# Reading a helical minibinder's interface with an inclusion body protein

The starting design is a 73-residue minibinder that lays two helices across the strands and loops of its target, an inclusion body protein from Enterobacterales.

Target sequence: MSNQETTSSANNNSNPKIIRSEAWSEYKPQTVIRIFVDTASVSANAGTSVINKGVYMIDNRGNLGSAGQGGLDPNTHVRLRDFVGFYIDPIDTTLGDIVSIEGFQVLSGDIFGSDGFPIKVENVHPNFWVGQVINNSNSTYRIKCKLVTGGLRARTIYFQWDPHFTVVV

Starting binder: MTNEEFLRKVKFRALQLFMMLKDNQSPEAIRKKRQLRTLLKKVDDALENDIPAEKGLGMTEEEVKAFFEKIAQ

Computed backbone of the complex, before any changes:
Amino acid sequence: MSNQETTSSANNNSNPKIIRSEAWSEYKPQTVIRIFVDTASVSANAGTSVINKGVYMIDNRGNLGSAGQGGLDPNTHVRLRDFVGFYIDPIDTTLGDIVSIEGFQVLSGDIFGSDGFPIKVENVHPNFWVGQVINNSNSTYRIKCKLVTGGLRARTIYFQWDPHFTVVV
Amino acid sequence: MTNEEFLRKVKFRALQLFMMLKDNQSPEAIRKKRQLRTLLKKVDDALENDIPAEKGLGMTEEEVKAFFEKIAQ
Repeated sequence: MSNQETTSSANNNSNPKIIRSEAWSEYKPQTVIRIFVDTASVSANAGTSVINKGVYMIDNRGNLGSAGQGGLDPNTHVRLRDFVGFYIDPIDTTLGDIVSIEGFQVLSGDIFGSDGFPIKVENVHPNFWVGQVINNSNSTYRIKCKLVTGGLRARTIYFQWDPHFTVVV
Repeated sequence: MTNEEFLRKVKFRALQLFMMLKDNQSPEAIRKKRQLRTLLKKVDDALENDIPAEKGLGMTEEEVKAFFEKIAQ
């Protein structure tokens, strides 16, 4: 995958943009969110728009009061100015299934804003995204994902769910 | 500790162990990840249906602790 050299072309005055893997060390996340996907479950329920099972989110912010760990409806607590990293992986790595984050949609609030909005970071992990908390608010985001099943007849399945964030001042 | 609180703690610990094993492709790690996946399904079912943890998991609290200790080896 090529490096993303054009991530900040629209507005460079607000805050730093994710640009290259060599520079991502400045964006090393303080808050880490790991998403595990039961791809068999998601595949079996293809055709539902918002899933209600098969996704497990955990974070490293139990010390700040994060709630709902391991579910689809967690509330991840973050600090203002945190870089927030998102990793996504299948639970069963033997199936050849590939999961990826395709994007984020603001449902309410907007802790990332336009200048801190999560973007994909190449060359660190194939499915790694980083945003930065720039607004002191509570929020809900829709995380939009894709599953490509393993095997000779790959299926593409889109799925999404709506986790929450709280900024701890 | 309530039944729901215990089940959520079991779920969280199982996911932590998945994270530790995720890149390990040995036959033993694959077996452990399958066991953890089975446990996650039992936990979710017990939470959804309000089933007491011992009945839903087929294990006592001490057996769950011993199970996690074995996985972590």

On binder helix 1, Lys11, Phe12 and Leu15 cover a patch formed by target Tyr56, Ile58, Gln69 and Gly70. Further along, binder Phe18 meets target Ile91, and binder Met19 rests on target Arg34 and Phe36. From helix 2, Arg37 forms a salt bridge with target Asp38, and Asp44 hydrogen-bonds to target Tyr56.

All structures and outcomes here come from prediction, not measurement. Each step makes one or more substitutions in the incumbent, the best design so far.

## The middle of each helix

Step 1. The variant p.Leu15Tyr gives a loss of predicted affinity. Leucine sits against target Tyr56, Ile58 and Gly70, whereas the tyrosine variant cannot be placed reliably. A larger, rigid ring with a polar tip may not fit this largely nonpolar site.

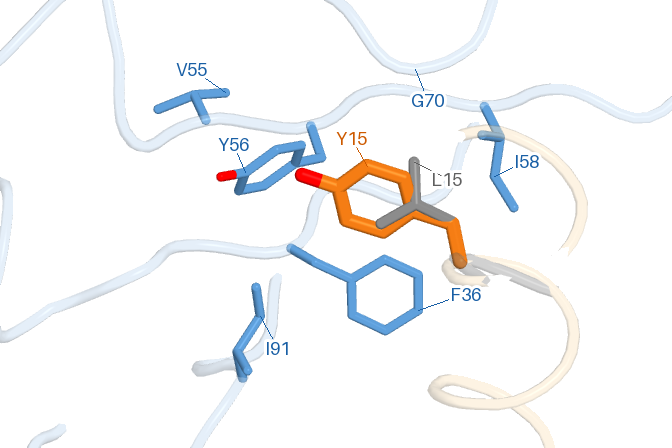
The p.Leu15Tyr variant laid onto the earlier pose near target Tyr56, Ile58 and Gly70, with the old side chain gray, the new one orange and target residues blue. Here and below, any dashes link polar atoms that lie close in one sampled model; a bond that most other predictions lack is treated as absent in the text.

Step 2. For the p.Arg37Glu variant, the interface is predicted to be weaker. Arginine pairs with target Asp38 and lies against Ile91; with glutamate, the binder's position becomes uncertain. Repulsion from that aspartate is a plausible cause.

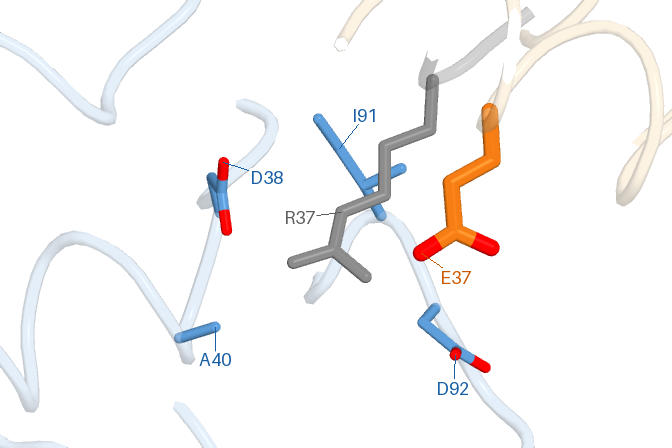
The p.Arg37Glu substitution beside target Asp38, Ile91 and Asp92.

Step 3. With p.Leu15Tyr and p.Arg37Tyr together, computed affinity diminishes versus the incumbent. No dependable arrangement emerges to replace the leucine's packing and the arginine's salt bridge. Since tyrosine at position 15 already loses alone, this says little about tyrosine at 37.

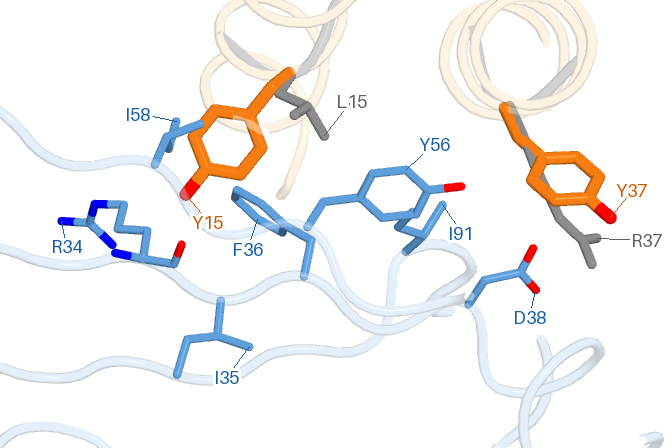
The p.Leu15Tyr and p.Arg37Tyr variant laid onto the earlier pose near target Phe36, Asp38, Tyr56, Ile58 and Ile91.

Step 4. The substitution p.Leu15Arg is unfavorable for predicted binding. Again the complex is too uncertain to read. Burying a charge beside target Tyr56 and Ile58 is probably costly, and both replacements suggest a site suited to a moderately sized hydrophobe. The starting design remains the incumbent.

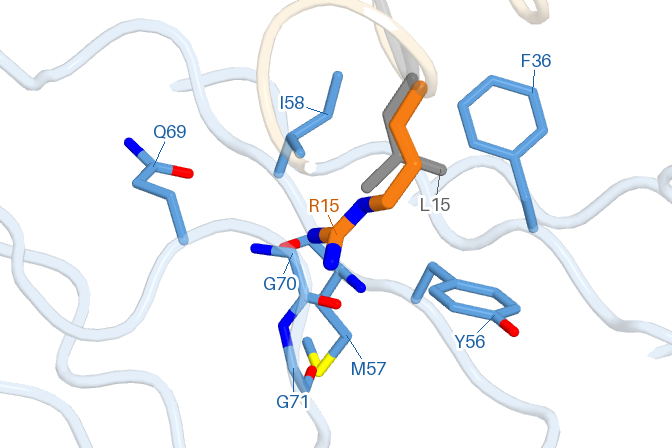
The p.Leu15Arg variant laid onto the earlier pose near target Tyr56, Ile58 and Gly70.

## The target's Gly70 loop

Step 5. The binder bearing p.Lys11Arg is predicted to outperform the incumbent by a wide margin, and replaces it. Both side chains touch target Tyr56 and Gly70 and hydrogen-bond to the Gly70 backbone. Elsewhere, binder Arg37 gains a salt bridge with target Asp92. Arginine's flat guanidinium group may suit the aromatic ring and backbone better, but the unchanged local contacts do not explain so large a gain.

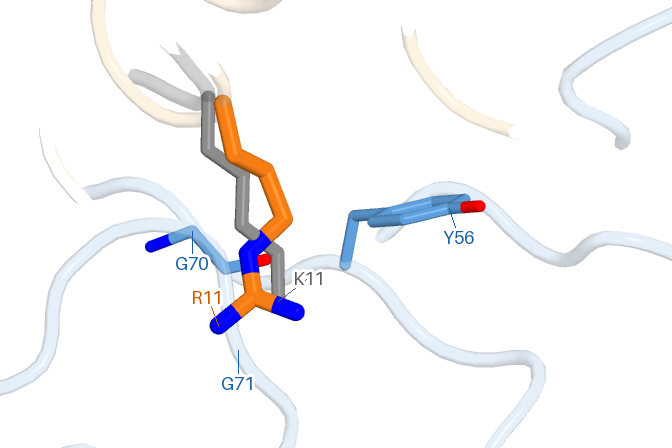
The p.Lys11Arg substitution beside target Tyr56, Gly70 and Gly71.

## Helix 2 opposite target Asp38

Step 6. By prediction, p.Lys41Arg makes a worse binder. Either residue forms a salt bridge with target Asp38, and binder Met19 even adds contact with target Ile58. The contacts leave this loss unexplained: conserving charge does not guarantee the same outcome.

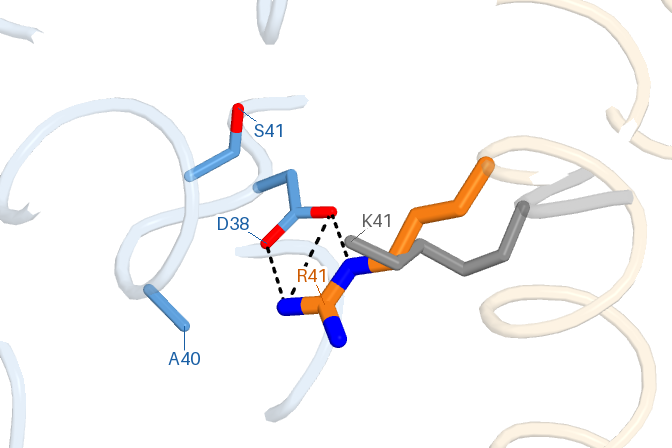
The p.Lys41Arg substitution beside target Asp38, Ala40 and Ser41.

Step 7. The variant p.Lys41Glu brings a loss of predicted affinity. The bridge to target Asp38 disappears, and glutamate finds no lasting partner, as might be expected of one carboxylate facing another. Binder Lys41 stays.

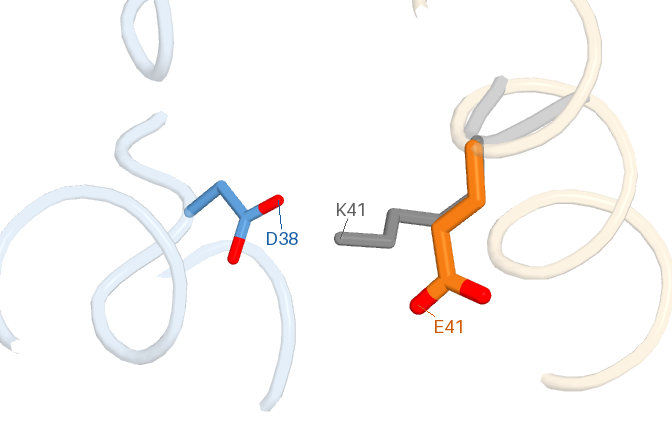
The p.Lys41Glu substitution beside target Asp38.

## Along the face of helix 1

Step 8. For the variant combining p.Arg11Lys and p.Lys22Gly, modelled binding is far worse. Lys11 keeps the hydrogen bond to target Gly70 but no longer packs there. In the incumbent, binder Lys22 leans on target Phe36 and pairs with Asp89; glycine does neither and also tends to destabilize helices. Reversing step 5 probably matters, but the two effects are not separated here.

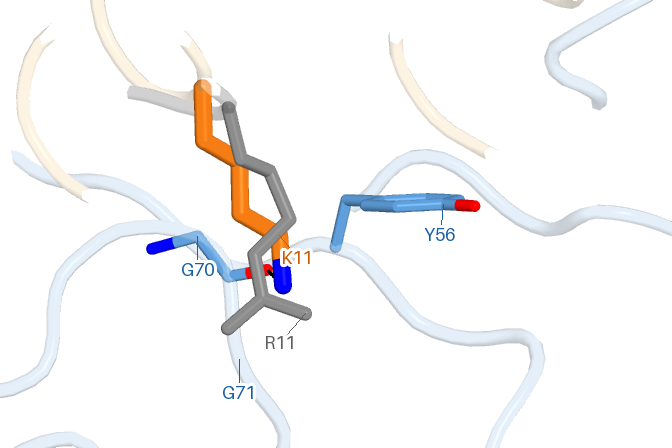
The p.Arg11Lys substitution beside target Tyr56, Gly70 and Gly71.

Step 9. With p.Arg11Val and p.Phe12Leu, predicted affinity falls far below the incumbent's. Val11 still touches target Tyr56 and Gly70, but its side chain cannot donate a hydrogen bond. Leu12 retains contact with target Ile58 and Gln69. The binder also shifts, drawing its Leu15 away from target Gly70 and its Phe18 away from target Phe36. The lost hydrogen bond may be an anchor, although either substitution could contribute.

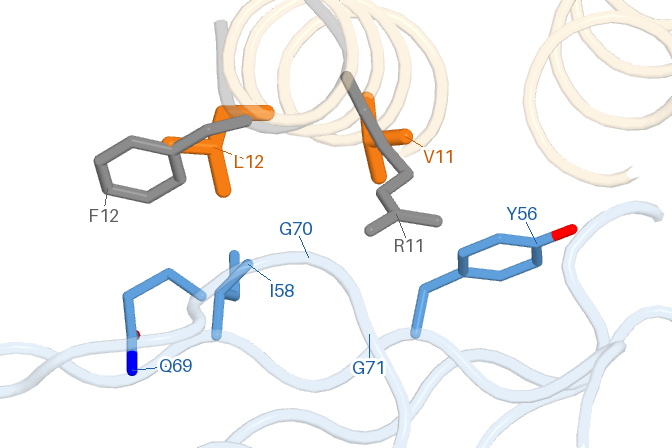
The p.Arg11Val and p.Phe12Leu substitutions beside target Tyr56, Ile58, Gln69 and Gly70.

## Around target Phe36 and Ile91

Step 10. The substitution p.Arg37Ala is unfavorable for computed binding. Arginine lies along target Ile91 and Asp92 and forms a salt bridge with the latter, while alanine only grazes Ile91. Binder Leu40 also loses contact with that isoleucine. Truncation removes both charge and reach, so either could account for the loss.

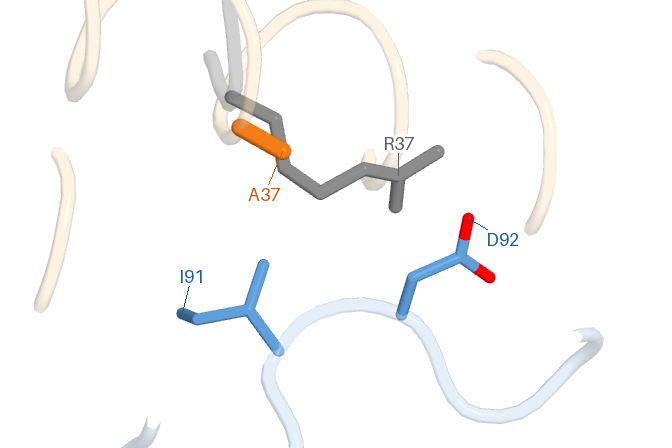
The p.Arg37Ala substitution beside target Ile91 and Asp92.

Step 11. The binder bearing p.Phe18Ile is predicted to perform like the incumbent, which stays. Isoleucine still reaches target Phe36 and Ile91, suggesting that a ring is unnecessary. Meanwhile, target Asp92 switches its salt bridge from binder Arg37 to binder Arg34.

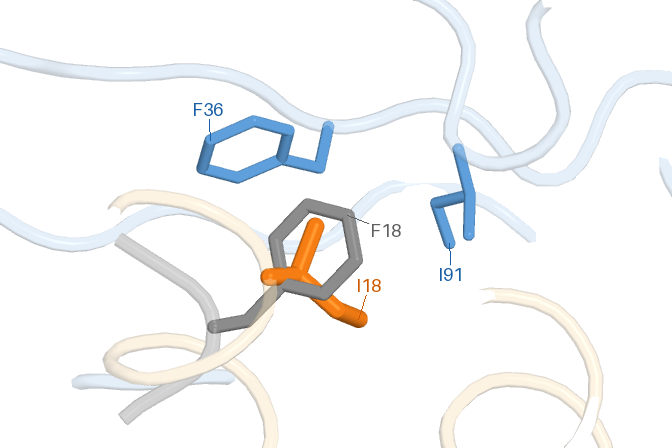
The p.Phe18Ile substitution beside target Phe36 and Ile91.

Step 12. The prediction marks p.Met19Val as a better binder, and Val19 joins Arg11 in the incumbent. Valine touches the same target residues as methionine, Arg34 and Phe36, so the contacts offer no explanation. One possibility is that a short, branched side chain gives up less freedom on binding than a long, flexible one.

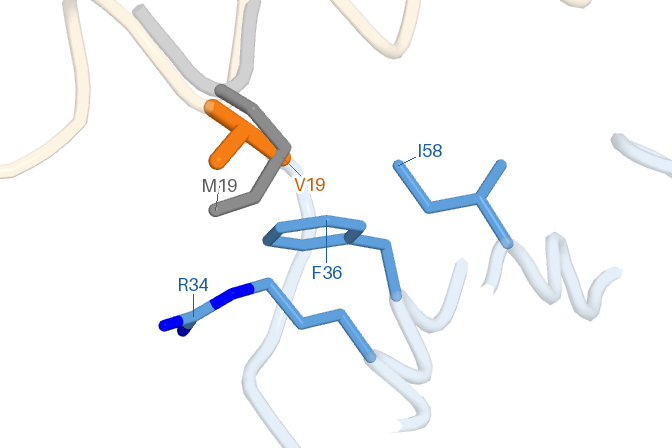
The p.Met19Val substitution beside target Arg34, Phe36 and Ile58.

Step 13. The variant p.Phe18Leu gives about the same predicted affinity and is not carried forward. Leucine keeps contact with target Ile91 but loses target Phe36, which binder Leu15 now reaches. Neighboring hydrophobes may compensate for each other here.

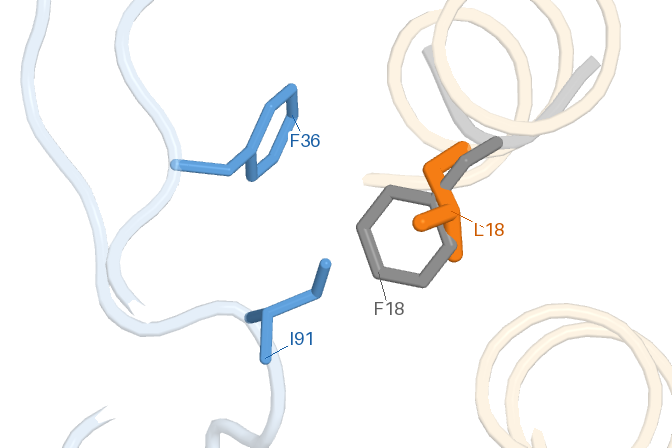
The p.Phe18Leu substitution beside target Phe36 and Ile91.

## The ends of the helix 1 contact patch

Step 14. For the p.Phe12Glu variant, modelled binding is essentially unchanged, and Phe12 stays. Glutamate remains against target Gln69 but leaves target Ile58, which binder Gln16 picks up. Tolerance of a charge suggests that position 12 is partly exposed to solvent.

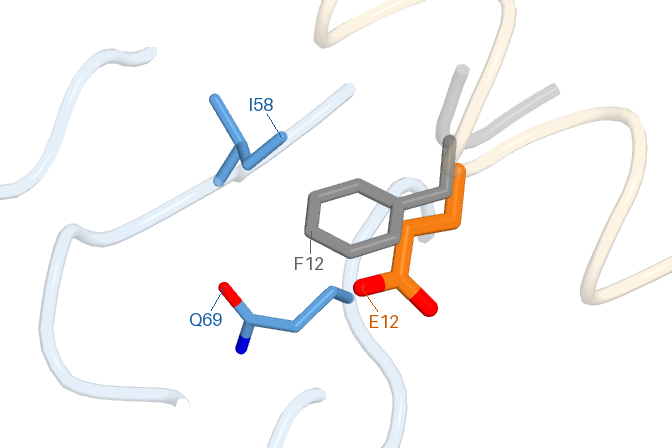
The p.Phe12Glu substitution beside target Ile58 and Gln69.

Step 15. With p.Arg11Gln and p.Lys22Phe, predicted affinity improves over the incumbent, and both are carried forward. Gln11 leaves target Tyr56, stays against Gly70 and moves its hydrogen bond to the Gly71 backbone. Phe22 gives up the salt bridge but lies against target Phe36, Asp89 and Thr93. Binder Leu15 also gains contact with target Phe36 and Met57. Broader packing may outweigh the lost charge pair, but neither substitution can be credited alone.

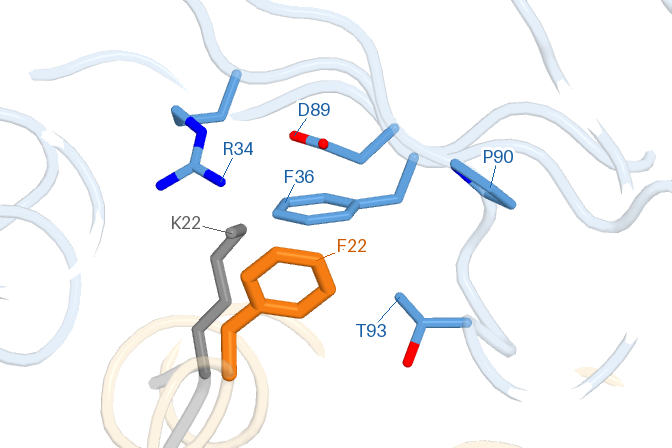
The p.Lys22Phe substitution, with the old binder laid onto the new pose, beside target Phe36, Asp89 and Thr93.

## Helix 2 opposite target Asp92

Step 16. The substitution p.Arg37Met is neutral for predicted binding, so arginine stays. Methionine preserves the packing against target Ile91 and Asp92, while binder Arg34 takes over the salt bridge. Set beside the alanine and glutamate results in earlier incumbents, this suggests that a long, nonacidic side chain matters more than positive charge, at least when a neighbor can supply that charge.

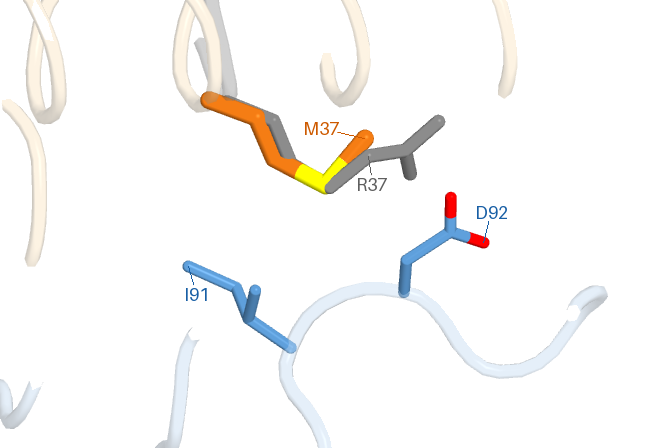
The p.Arg37Met substitution beside target Ile91 and Asp92.

## The interface as a whole

The best design is the incumbent from step 15. It differs from the start by p.Lys11Gln, p.Met19Val and p.Lys22Phe, has a confidently modelled interface, and is predicted to bind far better.

Final binder: MTNEEFLRKVQFRALQLFVMLFDNQSPEAIRKKRQLRTLLKKVDDALENDIPAEKGLGMTEEEVKAFFEKIAQ

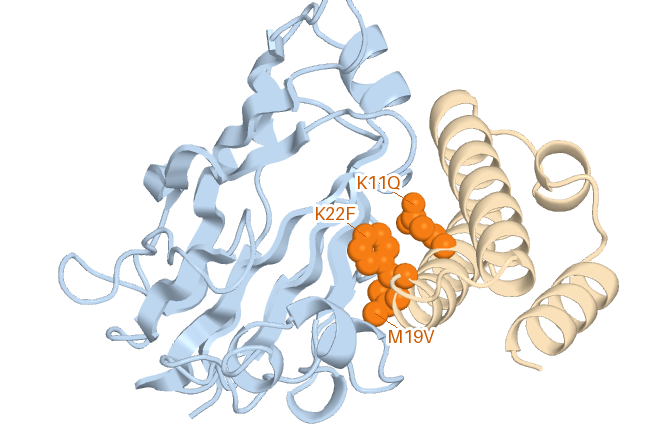
The whole final complex, with the target pale blue, the binder pale orange and the side chains that differ from the start as orange spheres.

The predictions favor a hydrophobic stripe on binder helix 1 over target Phe36, Tyr56, Ile58 and Ile91: leucine at 15, compact valine at 19, and phenylalanine, isoleucine or leucine at 18. At binder position 11, they favor a side chain that hydrogen-bonds to the backbone of the target's Gly70 loop. Arginine does much better than lysine, and glutamine paired with Phe22 does better still. Position 12 is more permissive.

On binder helix 2, they favor a long side chain at 37, arginine or methionine, against target Ile91 and Asp92, and lysine at 41. Binder Leu40 and Asp44 on target Tyr56, and binder Glu48 paired with target Lys53, extend the interface but are untested. The predictions argue against tyrosine or arginine at 15, alanine at 37, arginine at 41, and glutamate at either 37 or 41, where the binder faces the target's aspartates.